# Fitting an antibody to chloroplast initiation factor IF-1

The surface this binder covers is a stretch of strands and loops where arginines mix with tyrosines and aliphatic side chains. It belongs to the chloroplastic translation initiation factor IF-1 from Pentapetalae, and the binder is an antibody Fv with a heavy and a light chain.

Target sequence: MKEQKWTHEGFITESLPNGMFRVRLDNEDLILGYVSGKIRRSFIRILPGDKVKIEVSRYDSSRGRIIYRLRNKDSKD

Starting Fv: VH: EVQLQQSGPELVKPGASVKMSCKASGYTSGFKGVNWVKQSHGKSLEWIGRILIENDEAFYNQKFKGKATLTVDKSSRTAHMELRSLTSADSALYFCVRLELLNGDVDYYWGQGTTVTVSS VL: DILLTQSPAILSVSPGERVSFSCRASQSIRPMLHWYQQRTNGSPRLVIKYVSTSASGIPSRFSGSGSGTDFTLSINSVESEDIADYYCQQDDELPLTFGGGTKLEIK

Structure prediction before any mutation:
């Protein structure tokens, strides 16, 4: 079966061991996130409060692969 | 504590169908879905498929498409698996495995298994 | 399908010894590798999740480590209650797959 995946946005609430994180999705769900090799190659550290784009499988919405860190809203500070 | 209760053992004839159940107790709000796993001769473990609680959508291992049908009854918190056109190769121990997501943590809870014996 | 190869098929050790179980994946799957214990007539029980994280209620003598394809479950000091079959399982991609298992025996 080909695994369908959807992209969501959320923010990091907590860092966990082994490149994992708790992620609050825009729909308020709290799921398990894990980093992709693309994030590691960019040397971006993901911290609590960061907004992320996360890929979630259609068959398992309890976790997702973090595909990149989103920019905060346009600079306003 | 989450506990899964599976229906009792089944002795069936070749060509028949069997439907087994998996009921959860000790409910939590983190219940996301039920996986089913076949264990042949006490060794080999094979994932059959998963049914999601939210929308009743089932996903199958290609090997088991046409053999297994997964359903869930949200009101009774009971998942079912039906196996059709049974042969001796379907004789096995079948587990339900409950997927729980709580506060960003993922856990799996296994039922006690349902033995299916297909007599020749 | 991702193939998980466990070795050896049987480990036979004395109480108190350190034992290690090996699981090799046919492709990189870290951290989506989990370990289960199944005692005789019992259901599989999650022991280590995501390579190295202890599941709830698991004794500290159990630990896990691994790379992208090579994973190890270790029991620091084996006890008689640890007699069981041990399986690795991946959930990096569908279909979910299991290793063939390693039986732990106590001399």
């Amino acid at each position: 079966m080909k695994e369908q995946k959807w992209t969501h946005e959320g923010f990091i609430t907590e860092s966990l061991p082994n490149g994992m994180f708790r992620v609050r999705l825009d729909n308020e769900d709290l799921i398990l996130g894990y980093v992709s090799g693309k994030i590691r190659r960019s040397f971006i550290r993901i911290l609590p409060g960061d907004k992320v784009k996360i890929e979630v499988s259609r068959y398992d919405s309890s976790r997702g692969r973090i595909i990149y860190r989103l920019r905060n809203k346009d600079s306003k500070d | 504590e989450v506990q899964l209760q599976q229906s009792g053992p089944e002795l069936v004839k070749p060509g028949a169908s069997v439907k087994m159940s998996c009921k959860a107790s000790g409910y939590t709000s983190g219940f996301k879905g039920v996986n089913w796993v076949k264990q042949s001769h006490g060794k080999s473990l094979e994932w059959i498929g998963r049914i999601l609680i939210e929308n009743d959508e089932a996903f199958y291992n290609q090997k088991f498409k046409g053999k297994a049908t997964l359903t869930v009854d949200k009101s009774s918190r009971t998942a079912h698996m039906e196996l059709r056109s049974l042969t001796s190769a379907d004789s096995a121990l079948y587990f339900c495995v409950r997927l729980e997501l709580l506060n960003g943590d993922v856990d799996y809870y296994w039922g006690q298994g349902t033995t299916v014996t297909v007599s020749s | 399908d991702i193939l998980l190869t466990q070795s050896p098929a049987i480990l036979s050790v004395s109480p108190g010894e350190r034992v290690s179980f090996s699981c090799r994946a046919s492709q990189s799957i870290r951290p989506m590798l989990h370990w289960y214990q199944q005692r005789t007539n019992g259901s599989p029980r999650l022991v280590i999740k995501y390579v190295s994280t202890s599941a709830s209620g698991i004794p500290s003598r159990f630990s896990g480590s691994g790379s992208g394809t090579d994973f190890t479950l270790s029991i620091n000091s084996v006890e008689s209650e640890d007699i069981a079959d041990y399986y690795c399982q991946q959930d990096d991609e569908l279909p979910l797959t299991f290793g063939g298992g390693t039986k732990l025996e106590i001399k």

Residues are numbered sequentially along each chain, not by an antibody scheme. All structures and effects on binding are computed, judged from a predicted interface rather than measured. Each trial alters the best design so far, called the template.

## 1. Heavy CDR-H2 and light CDR-L3

What happens when heavy p.Phe59Ser is paired with light p.Leu94Phe? The variant ranks far worse and is set aside.

In the template, both residues rest against target Tyr59, and the phenylalanine also meets target Arg58. The variant cannot be placed reliably. Shrinking one neighbour of Tyr59 while enlarging another may spoil the fit, but their effects cannot be separated.

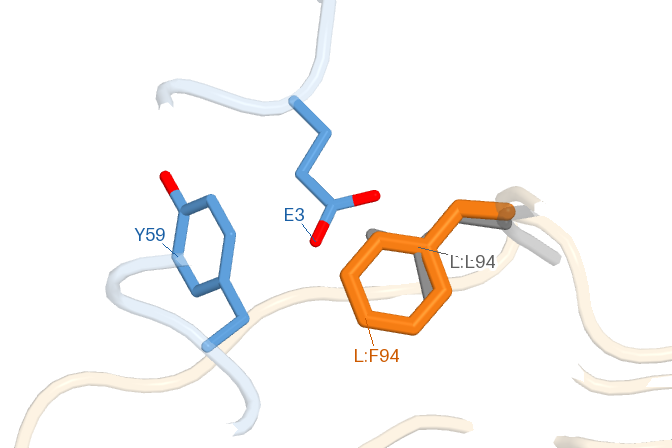
Light p.Leu94Phe is shown near target Glu3 and Tyr59, with the old side chain gray, the new one orange and the target's residues blue. These views use one predicted model apiece and draw its polar contacts as dashes; the text counts only contacts that most of the models share.

## 2. Heavy CDR-H1 and light CDR-L3

How does the design respond to heavy p.Lys32Leu with light p.Asp91Tyr? It ranks far lower, so the template stays.

Heavy Lys32 only grazes target Ser61 and Ser62, whereas light Asp91 holds target Arg63 through a salt bridge and a backbone hydrogen bond. No dependable arrangement emerges for the variant. Losing the charge pair is a plausible cause, though the lysine changes too.

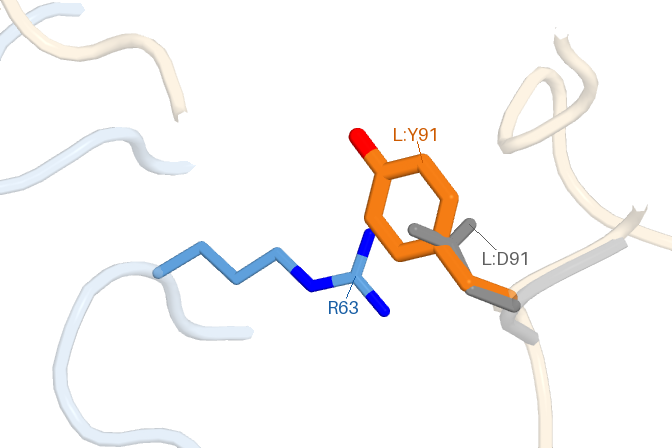
Light p.Asp91Tyr appears beside target Arg63, with the variant laid onto the earlier design's pose.

## 3. Heavy CDR-H3

What does heavy p.Leu101Gln do on its own? It ranks about the same and is not adopted.

The leucine lies against target Ile31 and Ser62. Glutamine keeps the Ser62 contact and trades Ile31 for a hydrogen bond to the backbone of target Leu30, apparently an even exchange.

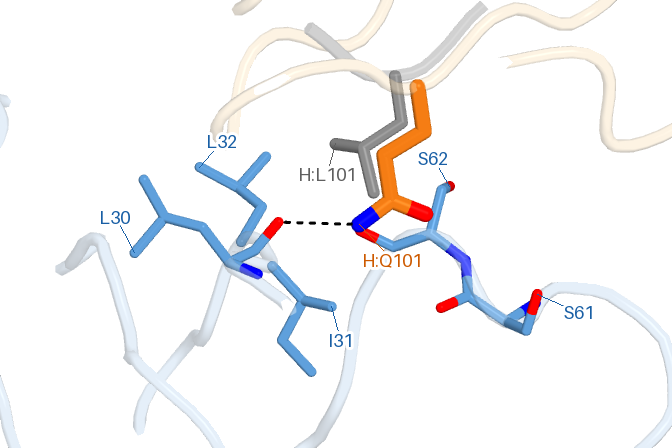
Heavy p.Leu101Gln is drawn with target Leu30, Ile31 and Ser62.

## 4. Heavy CDR-H3, light CDR-L1 and CDR-L2

What follows from heavy p.Asp105Lys, light p.Arg30Tyr and light p.Ser52Thr? The trio is predicted to destabilize the complex greatly and is discarded.

Heavy Asp105 forms a salt bridge with target Arg22, and both light residues hydrogen-bond to target Asn18. The variant's position is too uncertain to read new contacts. A lysine facing Arg22 could turn attraction into repulsion, but that replacement is not isolated.

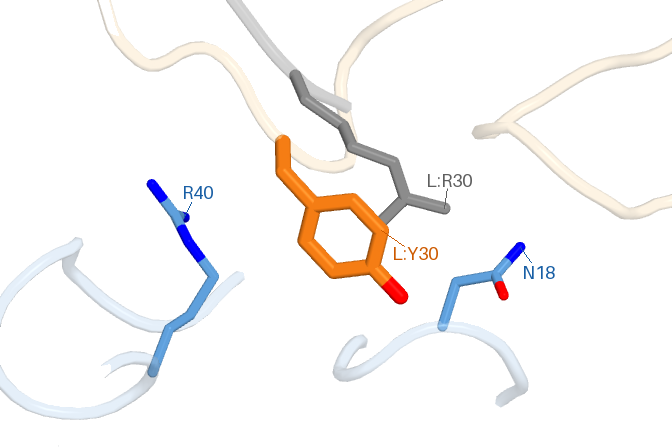
Light p.Arg30Tyr is shown with target Asn18 and Arg40.

## 5. Light CDR-L1 and CDR-L3

How do light p.Met32Phe and p.Asp91Trp fare together? They rank far worse, and neither is kept.

The methionine sits against target Tyr34 and Arg63, and the aspartate pairs with that same arginine. Two large rings might crowd this spot while removing its charge partner, and the prediction finds no convincing fit. As in trial 2, an aromatic at light 91 accompanies a steep fall.

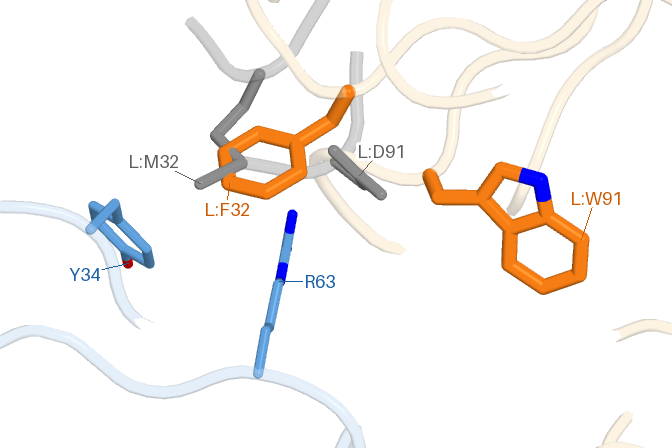
Light p.Asp91Trp and p.Met32Phe are drawn near target Tyr34 and Arg63.

## 6. Heavy CDR-H2 and CDR-H3, light CDR-L1

What comes of heavy p.Leu52Tyr, heavy p.Val106Gln and light p.Met32Gln? The design ranks much lower, leaving the template in place.

Heavy Leu52 meets target Tyr59, heavy Val106 meets target Leu32 and Ser62, and light Met32 meets target Tyr34 and Arg63. All these nonpolar side chains become more polar, which may weaken the packing, but there is no trustworthy structure to check.

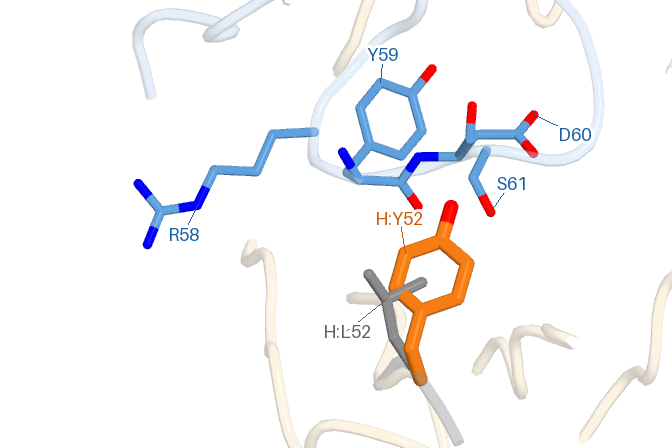
Heavy p.Leu52Tyr appears near target Arg58 and Tyr59, with the variant laid onto the earlier design's pose.

## 7. Light CDR-L1

What does the charge reversal light p.Arg30Asp bring? It is predicted to stabilize the complex and becomes the template.

The arginine hydrogen-bonds to target Asn18. Aspartate instead forms salt bridges with target Arg40 and Arg41, and its backbone bonds to that of target Gly37. This lone replacement earns the credit, probably because an acid suits such a positive patch.

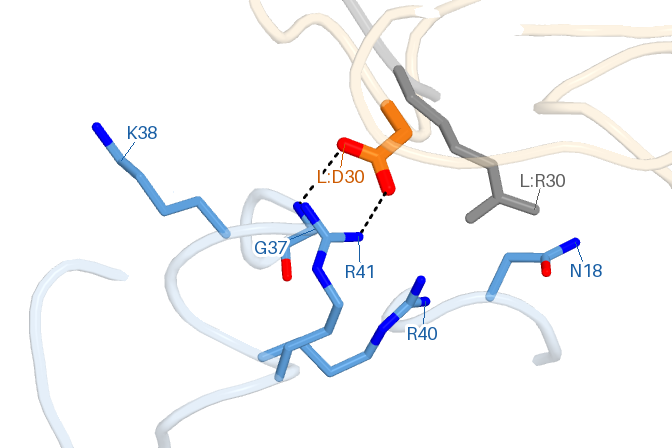
Light p.Arg30Asp is shown with target Asn18, Gly37, Arg40 and Arg41.

## 8. Heavy CDR-H2

What is the effect of heavy p.Arg50Met, p.Leu52Phe and p.Phe59Ile together? The variant ranks worse and is dropped.

All the new side chains touch target Tyr59, and heavy Ile59 and light Pro95 also reach target Met1. However, methionine gives up the arginine's hydrogen bond to the Tyr59 backbone and its contact with target Asp60. Nonpolar contact may be a poor substitute, although the blame could be shared.

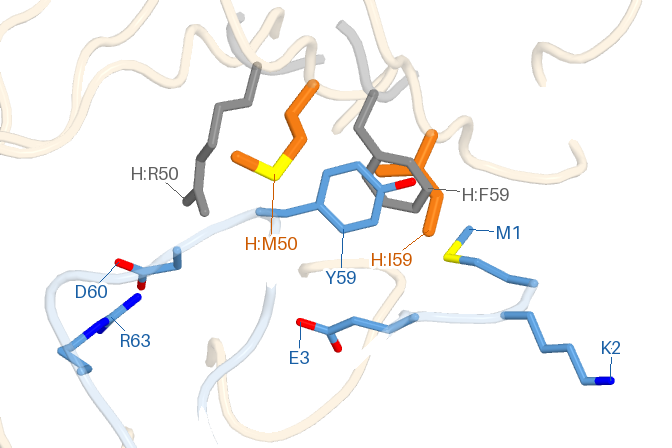
Heavy p.Phe59Ile and p.Arg50Met are drawn with target Met1, Tyr59 and Asp60.

## 9. Light CDR-L2

Where do light p.Tyr50Ile and p.Ser52Thr leave the design? It ranks roughly level with the template, which is retained.

Light Tyr50 covers target Met20 and Leu32 and hydrogen-bonds to target Asn18 and Arg63. Isoleucine keeps only nonbonded contact with Asn18 and Met20, while threonine loses the serine's bond to Asn18. Light Pro31 also leaves Met20. The contacts do not explain why these losses cost so little.

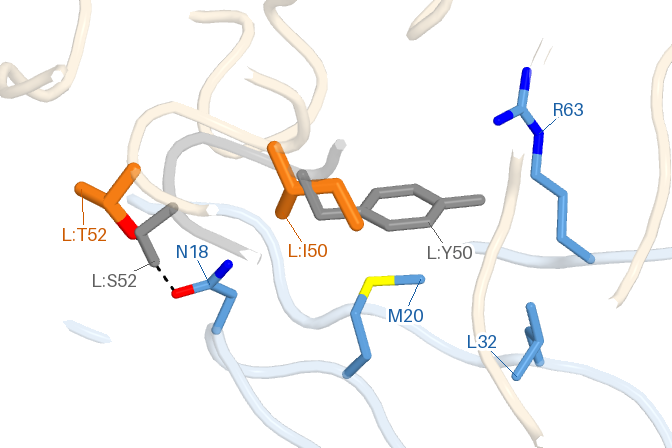
Light p.Tyr50Ile and p.Ser52Thr appear with target Asn18, Met20, Leu32 and Arg63.

## 10. Heavy CDR-H3

What happens when heavy p.Leu99Gln accompanies heavy p.Leu101Gln? The pair ranks higher, and both are carried forward.

Heavy Leu99 merely brushes target Asp60 and Ser62, but glutamine hydrogen-bonds to both, as suits an amide beside a polar loop. Heavy Gln101 again bonds to the target Leu30 backbone. Elsewhere, heavy Phe59 regains target Arg58, and light Asp30 loses its bridge to target Arg41. Since Gln101 alone was neutral in trial 3, Gln99 is the likelier contributor, perhaps with its partner's help.

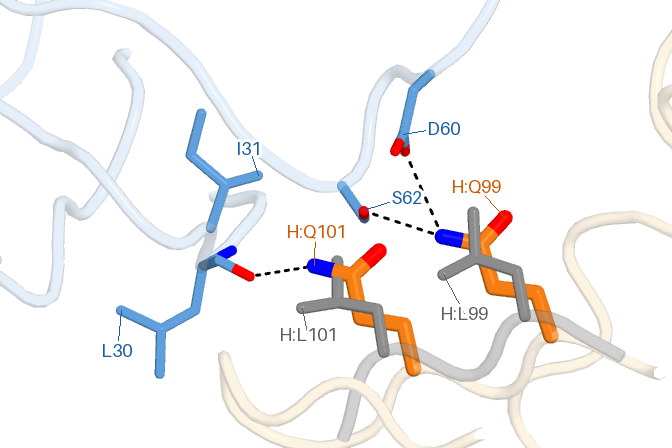
Heavy p.Leu101Gln and p.Leu99Gln are shown with target Leu30, Ile31, Asp60 and Ser62.

## 11. Light CDR-L1 and CDR-L3

How does the complex take light p.Met32Leu with p.Asp92Ser? The replacements are predicted to stabilize it, and both join the template.

Leucine keeps the methionine's contact with target Tyr34 but not Arg63, and light 92 stays marginal to the interface. Farther off, heavy Lys32 gains a hydrogen bond to target Ser61 and heavy Gln101 one to the target Ser62 backbone, while light Tyr50 loses its bond to target Asn18. The benefit may come from a small resettling, as the local contacts do not account for it.

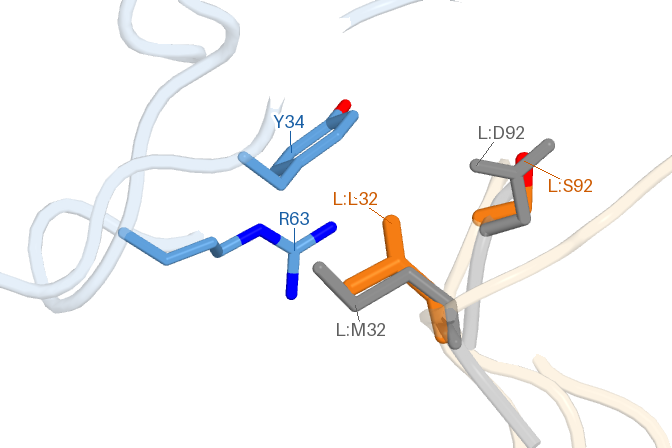
Light p.Met32Leu and p.Asp92Ser are drawn near target Tyr34 and Arg63.

## 12. Heavy CDR-H2

What does heavy p.Leu52Thr change by itself? The ranking is essentially unchanged, and so the template stands.

By now the leucine only skims target Arg58 and Tyr59. Threonine settles against Tyr59, and heavy Glu54 gains a hydrogen bond to target Ser61. Neither brings a clear advantage, suggesting that this position has some latitude.

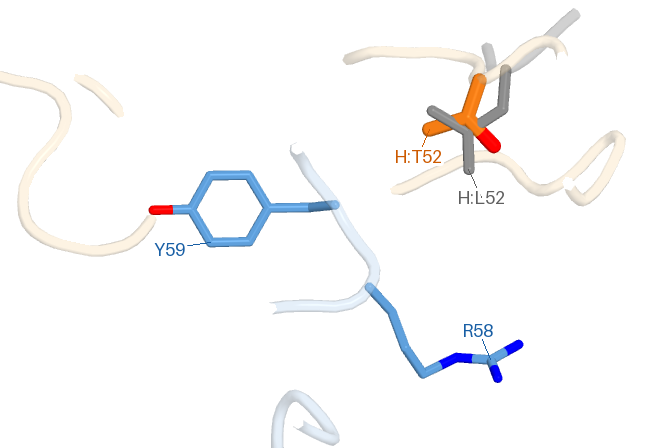
Heavy p.Leu52Thr appears beside target Arg58 and Tyr59.

## 13. Heavy CDR-H2, light CDR-L1 and CDR-L2

What results from heavy p.Leu52Val, light p.Leu32Gly and light p.Tyr50Phe? This combination ranks lower and is not kept.

Valine moves closer to target Tyr59, and phenylalanine preserves the tyrosine's contacts with target Met20 and Leu32. Glycine, lacking a side chain, abandons target Tyr34 and only grazes Arg63. Uncovering that ring is the most visible loss and a likely, though unisolated, cause.

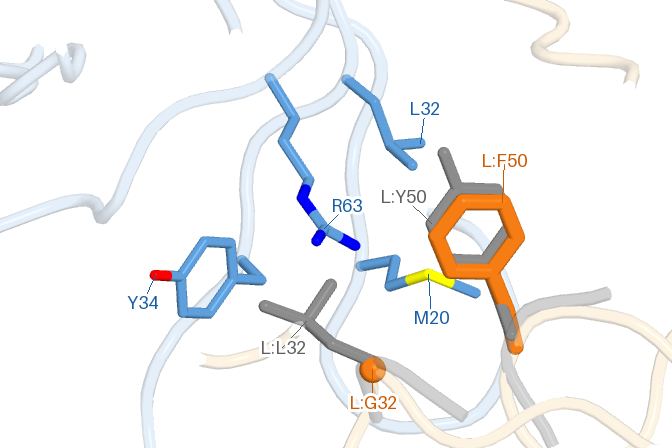
Light p.Tyr50Phe and p.Leu32Gly are shown with target Met20, Leu32, Tyr34 and Arg63.

## 14. Heavy CDR-H2 and light CDR-L2

How do heavy p.Phe59Ile and light p.Val51Pro compare with the template? They are predicted to destabilize the complex, so both are left behind.

Isoleucine keeps target Tyr59 but exchanges Arg58 for Met1, and light Leu94 also shifts from Tyr59 to Met1. Proline loses the valine's contact with target Asn18. New packing by light Leu32 and Asp91 against target Arg63 seems not to compensate. Either replacement could be responsible.

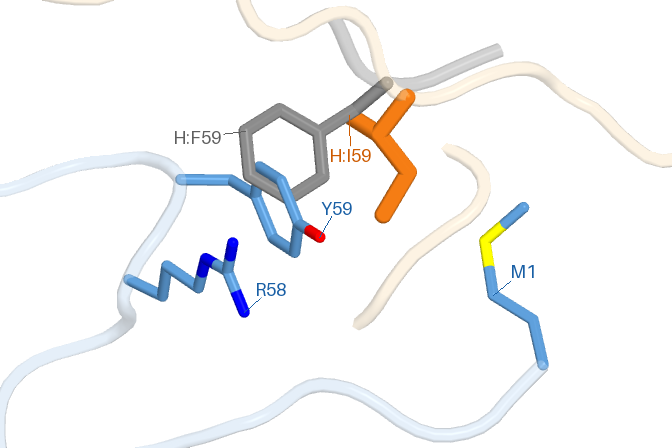
Heavy p.Phe59Ile is drawn with target Met1, Arg58 and Tyr59.

## 15. Heavy CDR-H2 and CDR-H3

What do heavy p.Glu57Ile and p.Gln101Ile do together? The design ranks worse, and the template is unchanged.

Heavy 57 loses its salt bridge with target Arg58. Heavy 101 still touches target Ser62 but no longer bonds to its backbone. The links from heavy Lys32 to target Ser61 and heavy Asp105 to target Arg22 also vanish. Since leucine and glutamine ranked alike at 101, the lost charge pairs may matter more.

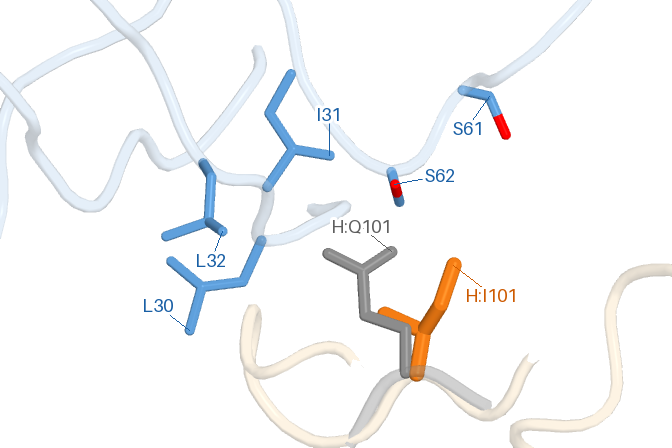
Heavy p.Gln101Ile appears with target Leu30, Ile31 and Ser62.

## 16. Heavy CDR-H2 and CDR-H3, light CDR-L1

What comes of heavy p.Leu52Thr, heavy p.Gly104Ala and light p.Pro31Met? The variant ranks better and becomes the template.

Glycine hardly reaches the target, whereas alanine, with its added methyl group, nestles against target Arg22, Leu30, Ile31 and Leu32. Heavy Thr52 is peripheral here. Light Met31 gives up the proline's contacts with target Met20 and Tyr34, yet light Asp30 now meets Tyr34, light Leu32 meets target Arg63, and light Tyr50 recovers its bond to target Asn18. Threonine alone was neutral, so the gain probably comes from the alanine, a resettled light loop, or both.

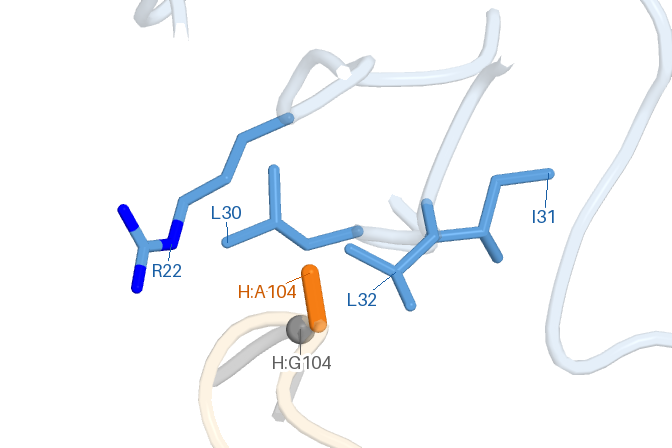
Heavy p.Gly104Ala is shown with target Arg22, Leu30, Ile31 and Leu32.

## 17. Heavy CDR-H2 and light CDR-L2

What is the result of heavy p.Arg50Ile with light p.Tyr50Gln? The pair ranks far lower and is not adopted.

Heavy Arg50 bonds to the target Tyr59 backbone, while light Tyr50 covers target Met20 and Leu32 and bonds to Asn18. The variant has no reliable placement. Removing both the arginine's bond and a hydrophobic cover may be too much, though their shares are unknown.

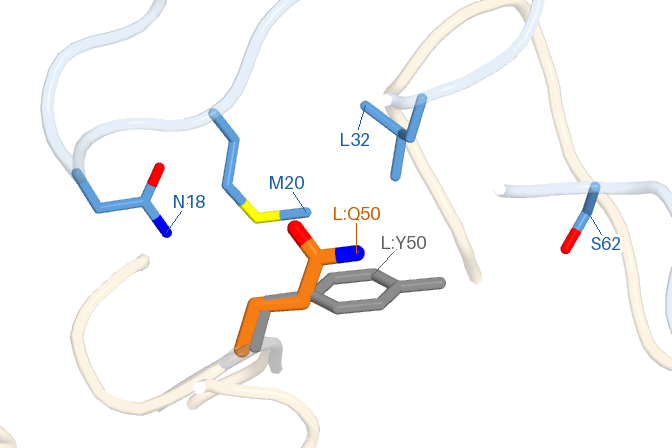
Light p.Tyr50Gln appears near target Asn18, Met20 and Leu32, with the variant laid onto the earlier design's pose.

## The resulting design

The best design is that of trial 16, which ranks far better than the start and has a confidently predicted interface. It carries heavy p.Leu52Thr, p.Leu99Gln, p.Leu101Gln and p.Gly104Ala, with light p.Arg30Asp, p.Pro31Met, p.Met32Leu and p.Asp92Ser.

Final Fv: VH: EVQLQQSGPELVKPGASVKMSCKASGYTSGFKGVNWVKQSHGKSLEWIGRITIENDEAFYNQKFKGKATLTVDKSSRTAHMELRSLTSADSALYFCVRQEQLNADVDYYWGQGTTVTVSS VL: DILLTQSPAILSVSPGERVSFSCRASQSIDMLLHWYQQRTNGSPRLVIKYVSTSASGIPSRFSGSGSGTDFTLSINSVESEDIADYYCQQDSELPLTFGGGTKLEIK

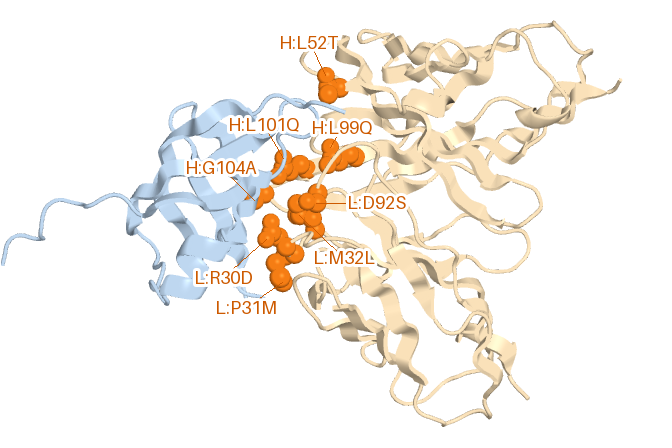
The whole final complex is shown with the target pale blue, the binder pale orange and the side chains that differ from the start as orange spheres.

## What this target wants

The predictions favor acids facing the target's arginines: light Asp30 at Arg40, light Asp91 at Arg63, heavy Glu57 at Arg58 and heavy Asp105 at Arg22. Only the first is supported by a single replacement. Along the target's Asp60 to Ser62 loop, they favor hydrogen-bonding side chains, especially heavy Gln99, with heavy Gln101 and Lys32 alongside.

Between these polar contacts, the models favor snug nonpolar packing. Heavy Phe59 and light Leu94 flank target Tyr59, whose backbone bonds to heavy Arg50. Light Leu32 covers target Tyr34, and the small heavy Ala104 fits against target Leu30 to Leu32. Light 50 appears to suit a hydrophobic side chain over target Met20, whether tyrosine or isoleucine, while heavy 52 accepts leucine or threonine.

Though the evidence comes from combined replacements, the predictions argue against aromatics at light 91, a positive charge at heavy 105, glycine at light 32, and giving up heavy Arg50, Glu57 or Phe59.